Binder variants against the transcriptional regulator MraZ

Target, MraZ from Pseudomonadota: MFRGEFSLTIDSKGRLAVPSRYRERLSEACGGKLVTTISLMNRCLCVYPFPQWQTLEDELKVLPALDRKAQSISHLLIGHASECDMDSHGRILVPQKLRKFAGLDKHVSMVGMVHRFELWDEAAWASTRDTLLGQVPDLLDEPSEALSSLVL

Starting minibinder: SFLSRILGALGLREPGLEPGDVTDAQIERAVELHRRAARESDDPEDRIFARLAAEVLADILAELRRRRS

Computed backbone of the complex, before any changes:
Amino acid sequence: MFRGEFSLTIDSKGRLAVPSRYRERLSEACGGKLVTTISLMNRCLCVYPFPQWQTLEDELKVLPALDRKAQSISHLLIGHASECDMDSHGRILVPQKLRKFAGLDKHVSMVGMVHRFELWDEAAWASTRDTLLGQVPDLLDEPSEALSSLVL
Amino acid sequence: SFLSRILGALGLREPGLEPGDVTDAQIERAVELHRRAARESDDPEDRIFARLAAEVLADILAELRRRRS
Repeated sequence: MFRGEFSLTIDSKGRLAVPSRYRERLSEACGGKLVTTISLMNRCLCVYPFPQWQTLEDELKVLPALDRKAQSISHLLIGHASECDMDSHGRILVPQKLRKFAGLDKHVSMVGMVHRFELWDEAAWASTRDTLLGQVPDLLDEPSEALSSLVL
Repeated sequence: SFLSRILGALGLREPGLEPGDVTDAQIERAVELHRRAARESDDPEDRIFARLAAEVLADILAELRRRRS
């Protein structure tokens, strides 16, 4: 259960410290076992507790093998997946290829998405958040958890 | 169904999301992001990835619109 956003720093080797609230949740949910892959919806990374990743991977396995579109989706998501277990100091290591995809250099926004969290370049997240706020009149009728954490 | 599983695997059917028009807007934005990367990324692997991702997402969007017509 991941909520809120955090401003973090990633070092030149790709290490970042997971916020203490998320560390407790990750220890309880999966013993710190994580999978990081690309997002197809944004230029950011998605980080899954391993059980959530297994659910996604199982859904991808049942896609028809002869459907080129289904197989392309599987190859894109699974082919970029990397195990990035949290270490004893509460840090995860993001591989250079994934950092390059998401434009992660130094300033990172970590955004909770209930069952996973996302890693964004901080400026890219700010721009995305500004776009969402421009849509606020339509969204305020039924505010989402993500919108609530951004606006309130 | 097959389409529903694909959308679930992509994270497009998460609980609490707005109705279909919001999902279409999200997919349209994603297609444009990938088309830009396919033209502009300095990484050949990323350009190939982006071309495939844009094609797949555009096809998914077209299928969603067709089912609603």

All structures and binding changes were computed, and none was checked by measurement.

The first variant was D59V. Binder Asp59, in helix 3, lay against target Lys69 and formed a salt bridge with it. The change seemed to hurt predicted binding. Val59 still touched the lysine but could not pair with its charge, which probably explained the decline.

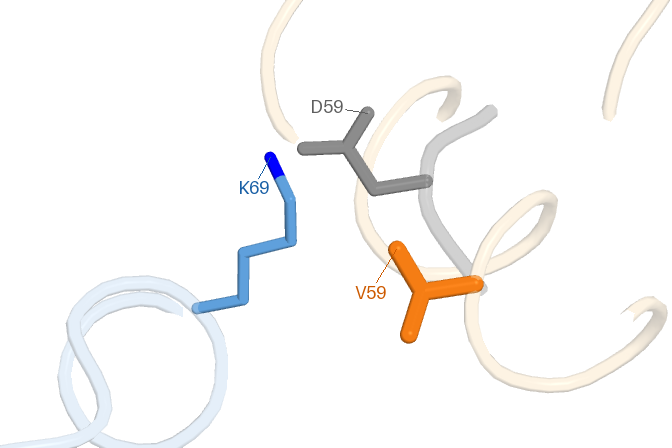
D59V beside target Lys69, with the old side chain gray, the new one orange and the target residue blue. In every panel, a dashed line is a polar contact in that particular model; the text counts only contacts that most of the models share.

G8A+D59N, also made on the starting design, altered the same aspartate and a helix 1 glycine with no steady contact. For this variant, predicted affinity declined. Ala8 grazed target Leu56 and Glu59. Neutral Asn59 lost the bridge to target Lys69, again suggesting that charge mattered, although binder Asp43 also let go of target Lys100.

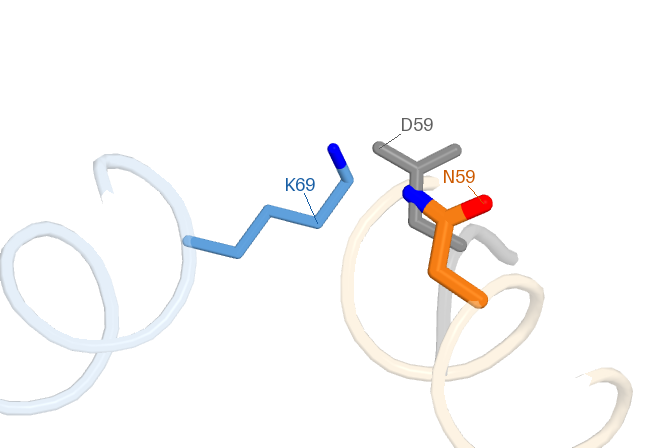
D59N beside target Lys69.

Before I6S+A9D+L57F, binder Ile6 rested on target Ile73, Ala9 grazed target Leu56, Leu60 and Leu77, and Leu57 grazed target Leu40 and Met41. The variant's computed affinity trailed far behind that of the starting design. It could not be placed reliably on the target, possibly because serine and aspartate suited that hydrophobic surface poorly.

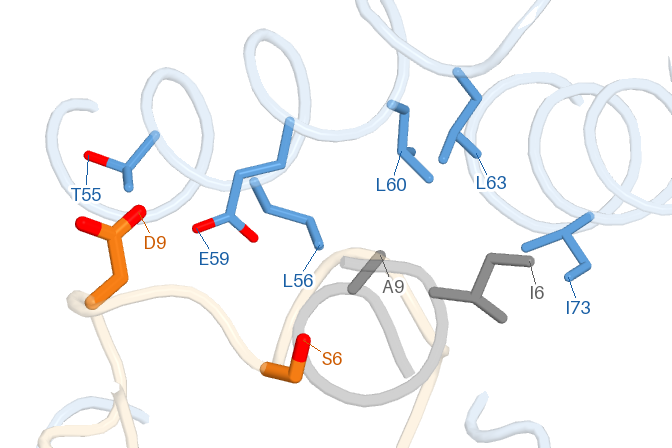
A9D and I6S, overlaid on the earlier pose, near target Leu56, Leu60 and Ile73.

L12Y replaced a binder loop leucine that lay against target Met41. Under this swap, predicted affinity moved downward. Tyr12 found no lasting contact, so the larger, more polar ring apparently fitted the methionine less well.

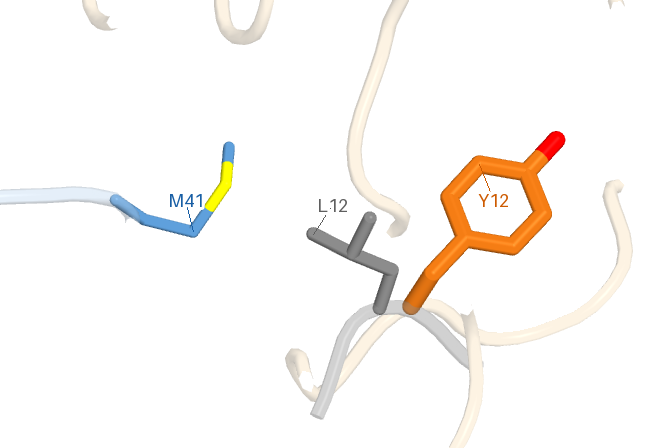
L12Y beside target Met41.

In E14Y+L33I+A37S, binder Glu14 had no steady partner, while in helix 2 Leu33 brushed target Met41 and Asn42, and Ala37 brushed target Arg43. The prediction was likely a poorer binder than the starting design. Tyr14 stayed free, Ile33 grazed target Arg43 and Ser37 hydrogen-bonded to it, while binder Phe2 lost target Asp67. These contacts gave no clear explanation.

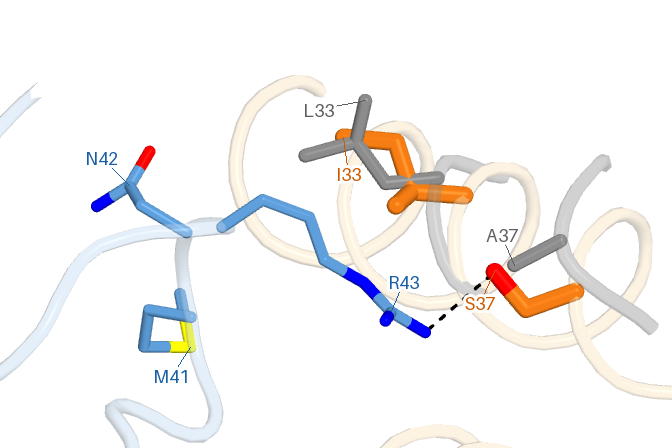
L33I and A37S with target Met41, Asn42 and Arg43.

D42Y changed a binder loop residue without a steady contact. The change seemed to hurt modelled binding. Tyr42 gained no partner, its neighbor Asp43 lost the bridge to target Lys100, and binder Ile6 left target Ile73. The cost may have come indirectly, through a disturbed loop.

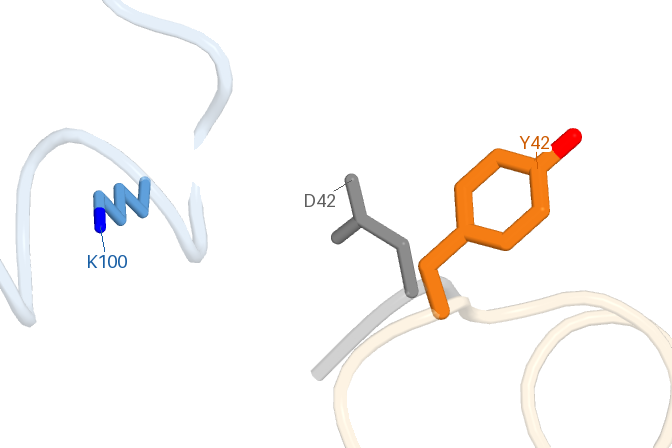
D42Y near target Lys100.

R29E+D43Y+D46E replaced binder Arg29, which grazed target Asn42, and Asp43 and Asp46, which bridged to target Lys100 and Arg43 respectively. For this variant, predicted affinity declined sharply. No reliable pose emerged. Removing the acid opposite the lysine may have contributed, but the swaps were not separated.

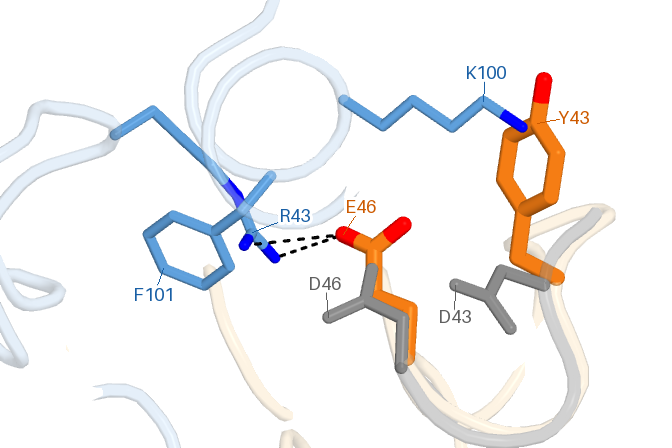
D46E and D43Y with target Arg43, Lys100 and Phe101.

L52E changed a helix 3 leucine that had no steady contact. The predicted affinity it conferred exceeded that of the starting design, making this the best design so far. Glu52 lay against target Ser72 and Leu76 and hydrogen-bonded to target His75. Binder Glu55 gained a bridge to target Arg68, and binder Val22 and Val56 reached target Leu139 and Ser72. A long side chain with a polar tip seemed to suit this partly polar patch.

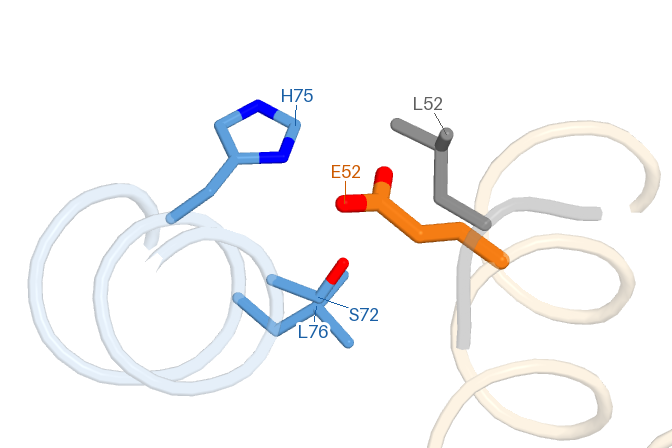
L52E with target Ser72, His75 and Leu76.

L10F+A37L+D46N was built on the L52E design, where binder Leu10 sat on target Leu40 and Met41, Ala37 grazed target Arg43, and Asp46 bridged to it. Under these swaps, computed affinity moved far downward. The pose shifted, with Leu37 against target Arg43 and Asn46 against target Phe101. Phe10 made only glancing contacts and helix 1 lost others, suggesting that the ring fitted poorly.

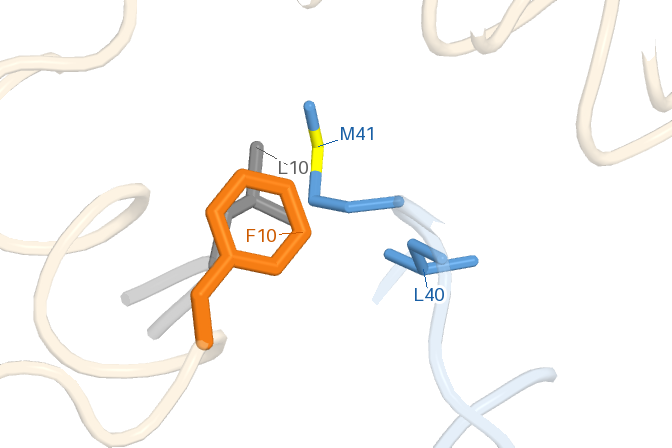
L10F with target Leu40 and Met41.

T23M replaced a helix 2 threonine with no steady partner. The prediction was a binder likely on par with the best design so far, and the swap was not kept. Met23 likewise found no partner, and binder Val22 lost target Leu139 at no apparent cost.

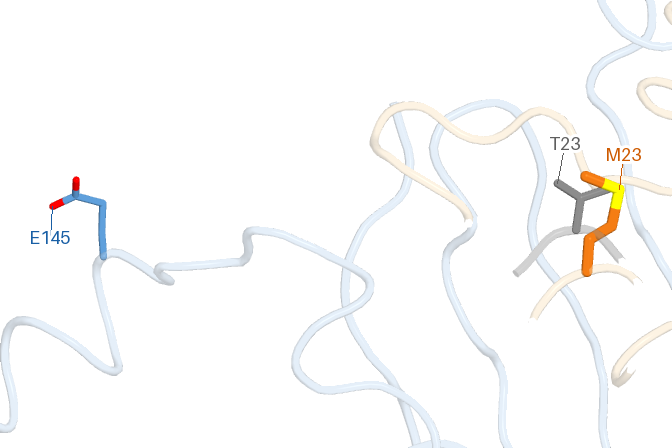
T23M with target Glu145.

D21E+A30K+E52L changed binder Asp21, near the like charge of target Glu142, Ala30, against target Met41, and Glu52, against target Ser72, His75 and Leu76. The change seemed to hurt predicted binding badly. No dependable pose was found. It undid the earlier gain at position 52, and lysine may also have crowded the methionine.

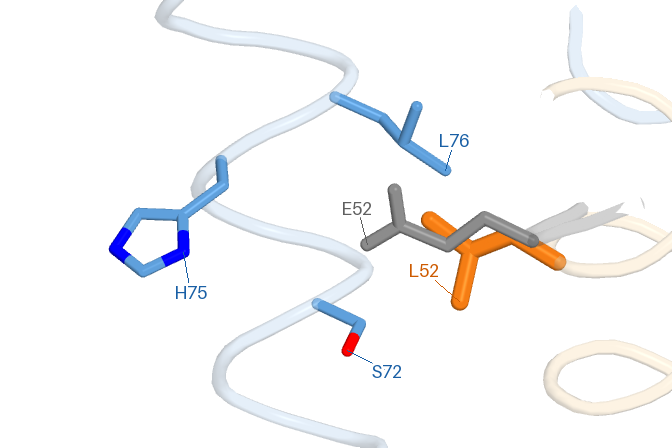
E52L with target Ser72, His75 and Leu76.

Before F2T+A25R, binder Phe2 touched target Leu63, Pro64, Asp67 and Ala70, while binder Ala25 had no steady contact. For this variant, predicted affinity improved, and both swaps were carried forward. Thr2 kept only target Pro64, Arg25 stayed free, and binder Glu55 lost its bridge, but binder Ile6 gained target Ala70. Perhaps the smaller residue let helix 1 settle, though neither swap could be credited alone.

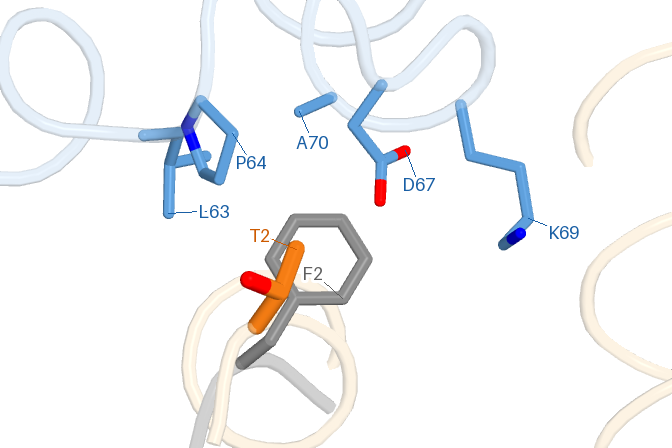
F2T with target Leu63, Pro64, Asp67, Lys69 and Ala70.

L10R replaced the binder leucine on target Leu40 and Met41. Its predicted affinity trailed far behind that of the best design so far. Arg10 held no steady contact, and the pose shifted, rearranging the contacts of helix 1. The hydrophobic patch probably could not accommodate a long, charged side chain.

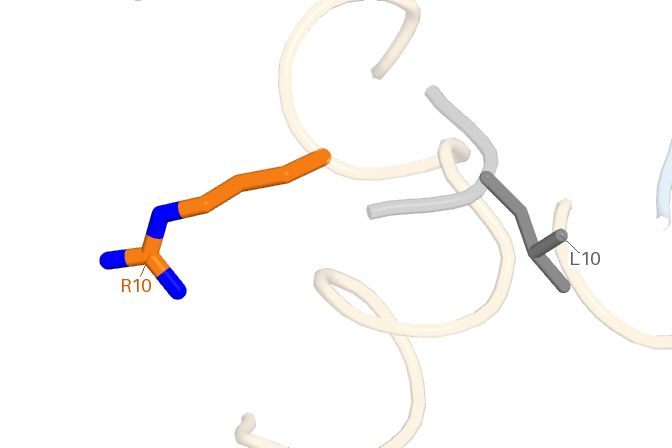
L10R, with the previous binder overlaid on the variant's pose.

In I27L+V56A+I60V, binder Ile27 had grazed target Met41, Val56 had rested on target Lys69, Ser72 and Ile73, and Ile60 had brushed target Lys69 and Ile73. Under these swaps, predicted affinity moved upward, and all were kept. Leu27 now lay against target Met41, Ala56 retained target Lys69 and Ile73, and binder Val60 and Glu63 met that lysine. Smaller side chains may have let helix 3 approach more closely, although Leu27 could equally have helped.

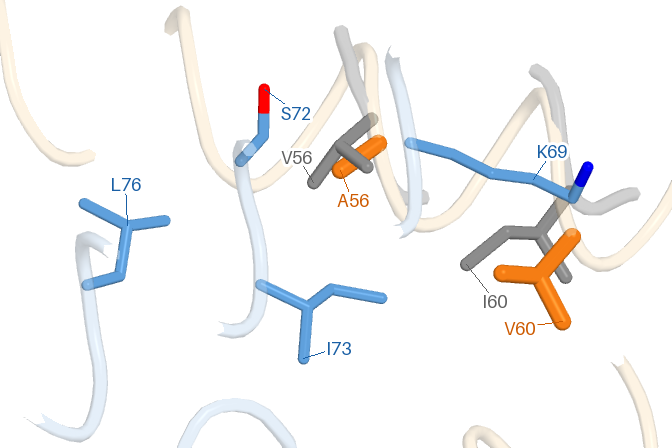
V56A and I60V with target Lys69, Ser72, Ile73 and Leu76.

A37V+A50S changed two binder alanines that lightly touched target Arg43. The prediction was a binder likely on par with the best design so far, which stayed unchanged. Both new residues still only skimmed the arginine, suggesting room for modest changes here.

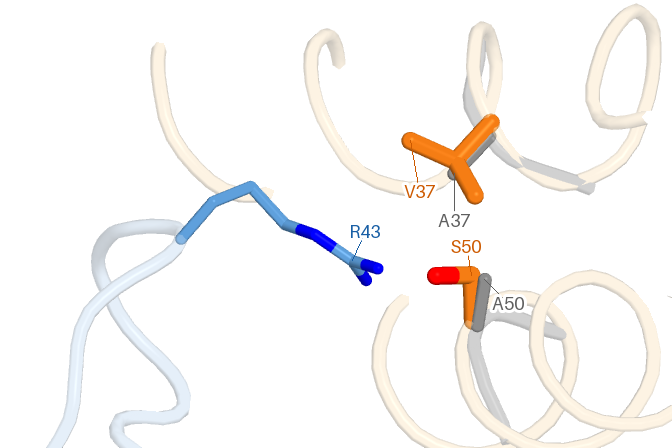
A37V and A50S beside target Arg43.

Before R5D+A9S+Q26D, binder Arg5 lay on target Leu63, Ala9 brushed target Leu56, Leu60 and Leu77, and Gln26 grazed target Met41. The change seemed to hurt computed binding severely. Asp26 still grazed the methionine, but Asp5 and Ser9 had no steady partners, the pose shifted, and other helix 1 contacts broke. Short polar residues again appeared ill suited to the target's leucines.

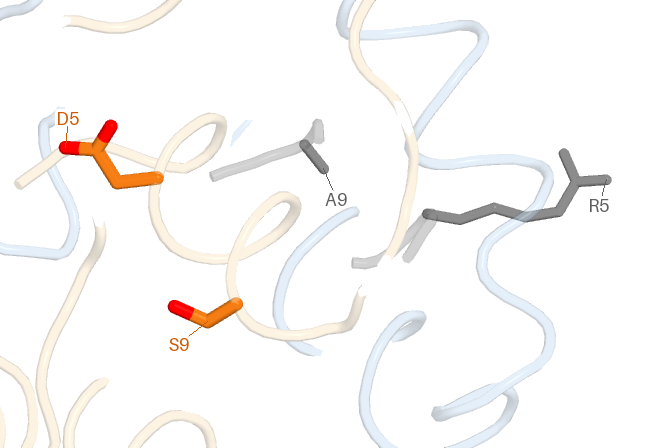
A9S and R5D, with the previous binder overlaid on the variant's pose.

R29L+D46L replaced binder Arg29, by now hydrogen-bonded to target Asn42, and Asp46, bridged to target Arg43. For this variant, predicted affinity held steady, and it was not adopted. Leu29 grazed target Gln135, Leu46 lay against target Phe101, and binder Leu10 gained target Ile73. Hydrophobic contact may have offset the lost polar bonds.

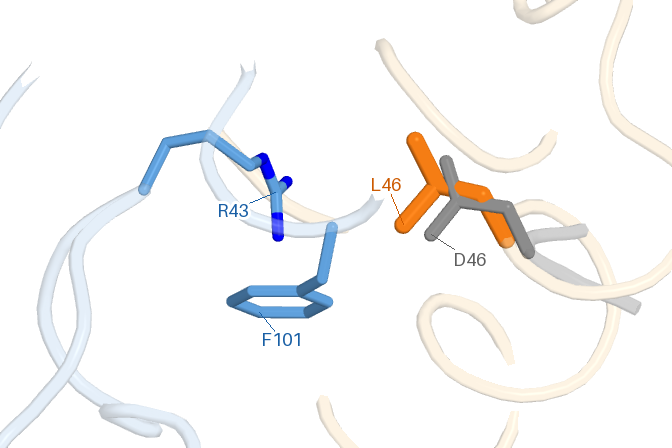
D46L with target Arg43 and Phe101.

In E14D+A37I+E52K, binder Glu14 had been free, Ala37 had grazed target Arg43, and Glu52 had touched target Leu76 and hydrogen-bonded to target Ser72. The predicted affinity roughly equaled that of the best design so far, which was retained. Asp14 stayed free, and Ile37 met the arginine as binder Leu33 left it. Lys52 touched target Ser72 and Leu76 and hydrogen-bonded to target His75, suggesting that length and polarity mattered more than the sign of the charge.

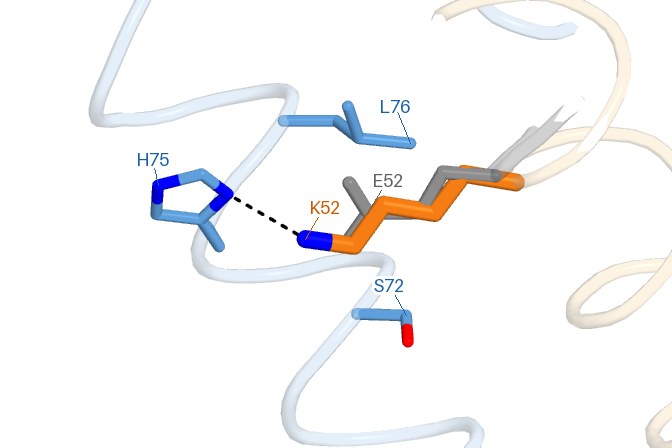
E52K with target Ser72, His75 and Leu76.

G11W+A53F+L57I changed binder residues with only light contacts: Gly11 with target Arg116, Ala53 with target Leu40 and Leu76, and Leu57 with target Leu40 and Met41. Under these swaps, predicted affinity moved steeply downward. Trp11 met target Met41, Ile57 met target Leu40, and Phe53 pressed against target Ile38, Ser39, Leu40, Leu76 and Phe101. However, the pose shifted and helix 1 changed partners, so the added bulk probably displaced the binder.

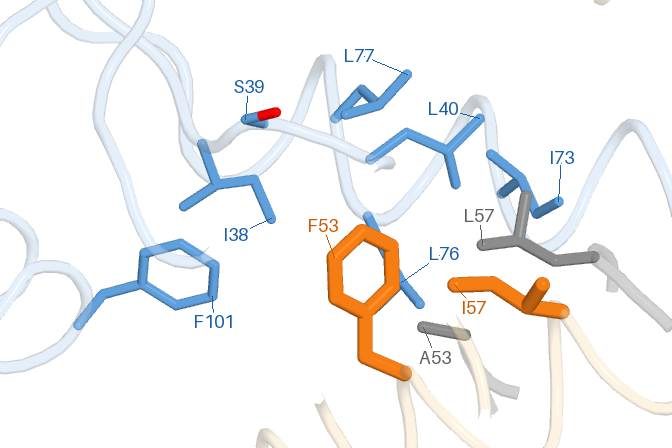
A53F and L57I with target residues including Ile38, Leu40, Leu76 and Phe101.

The best design overall carried F2T+A25R+I27L+L52E+V56A+I60V. It had a confidently modelled interface and was predicted to bind far better than the start.

Final sequence: STLSRILGALGLREPGLEPGDVTDRQLERAVELHRRAARESDDPEDRIFAREAAEALADVLAELRRRRS

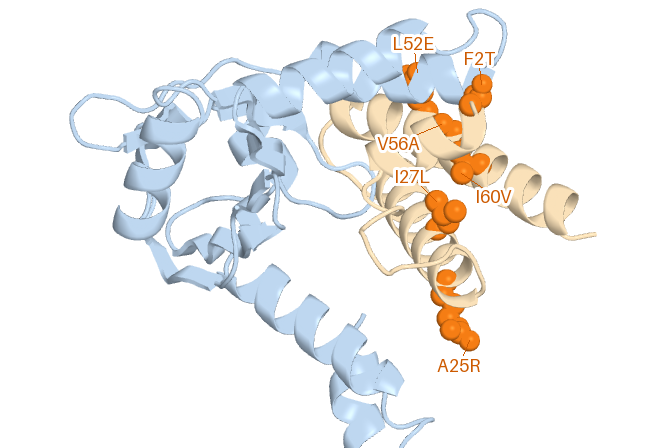
The final complex, with the target pale blue, the binder pale orange and the changed side chains as orange spheres.

The predictions favored a binder that covered target Leu40 and Met41 with aliphatic side chains, namely binder Leu10, Leu12, Leu27 and Ala30. Binder His34 hydrogen-bonded to the backbone of target Leu40, and binder Phe49 lay among target Ile38, Leu40, Leu76, His80 and Phe101, though neither was varied. Along the target helix bearing Lys69, Ser72 and Leu76, the favored binder had a long polar residue at 52, small residues at 56 and 60, and aspartate at 59, even though its salt bridge was absent from the final model. Threonine served at position 2, tested only alongside Arg25. Binder acids at 43, 45 and 46 paired with target Lys100, Lys97 and Arg43, although leucine appeared tolerable at 46.

The predictions disfavored arginine at binder position 10, tyrosine at 12 or 42, and valine or asparagine at 59. Less certainly, since the swaps came in combinations, they also disfavored short polar residues at 5, 6 and 9, and added bulk at 10, 11, 30 and 53.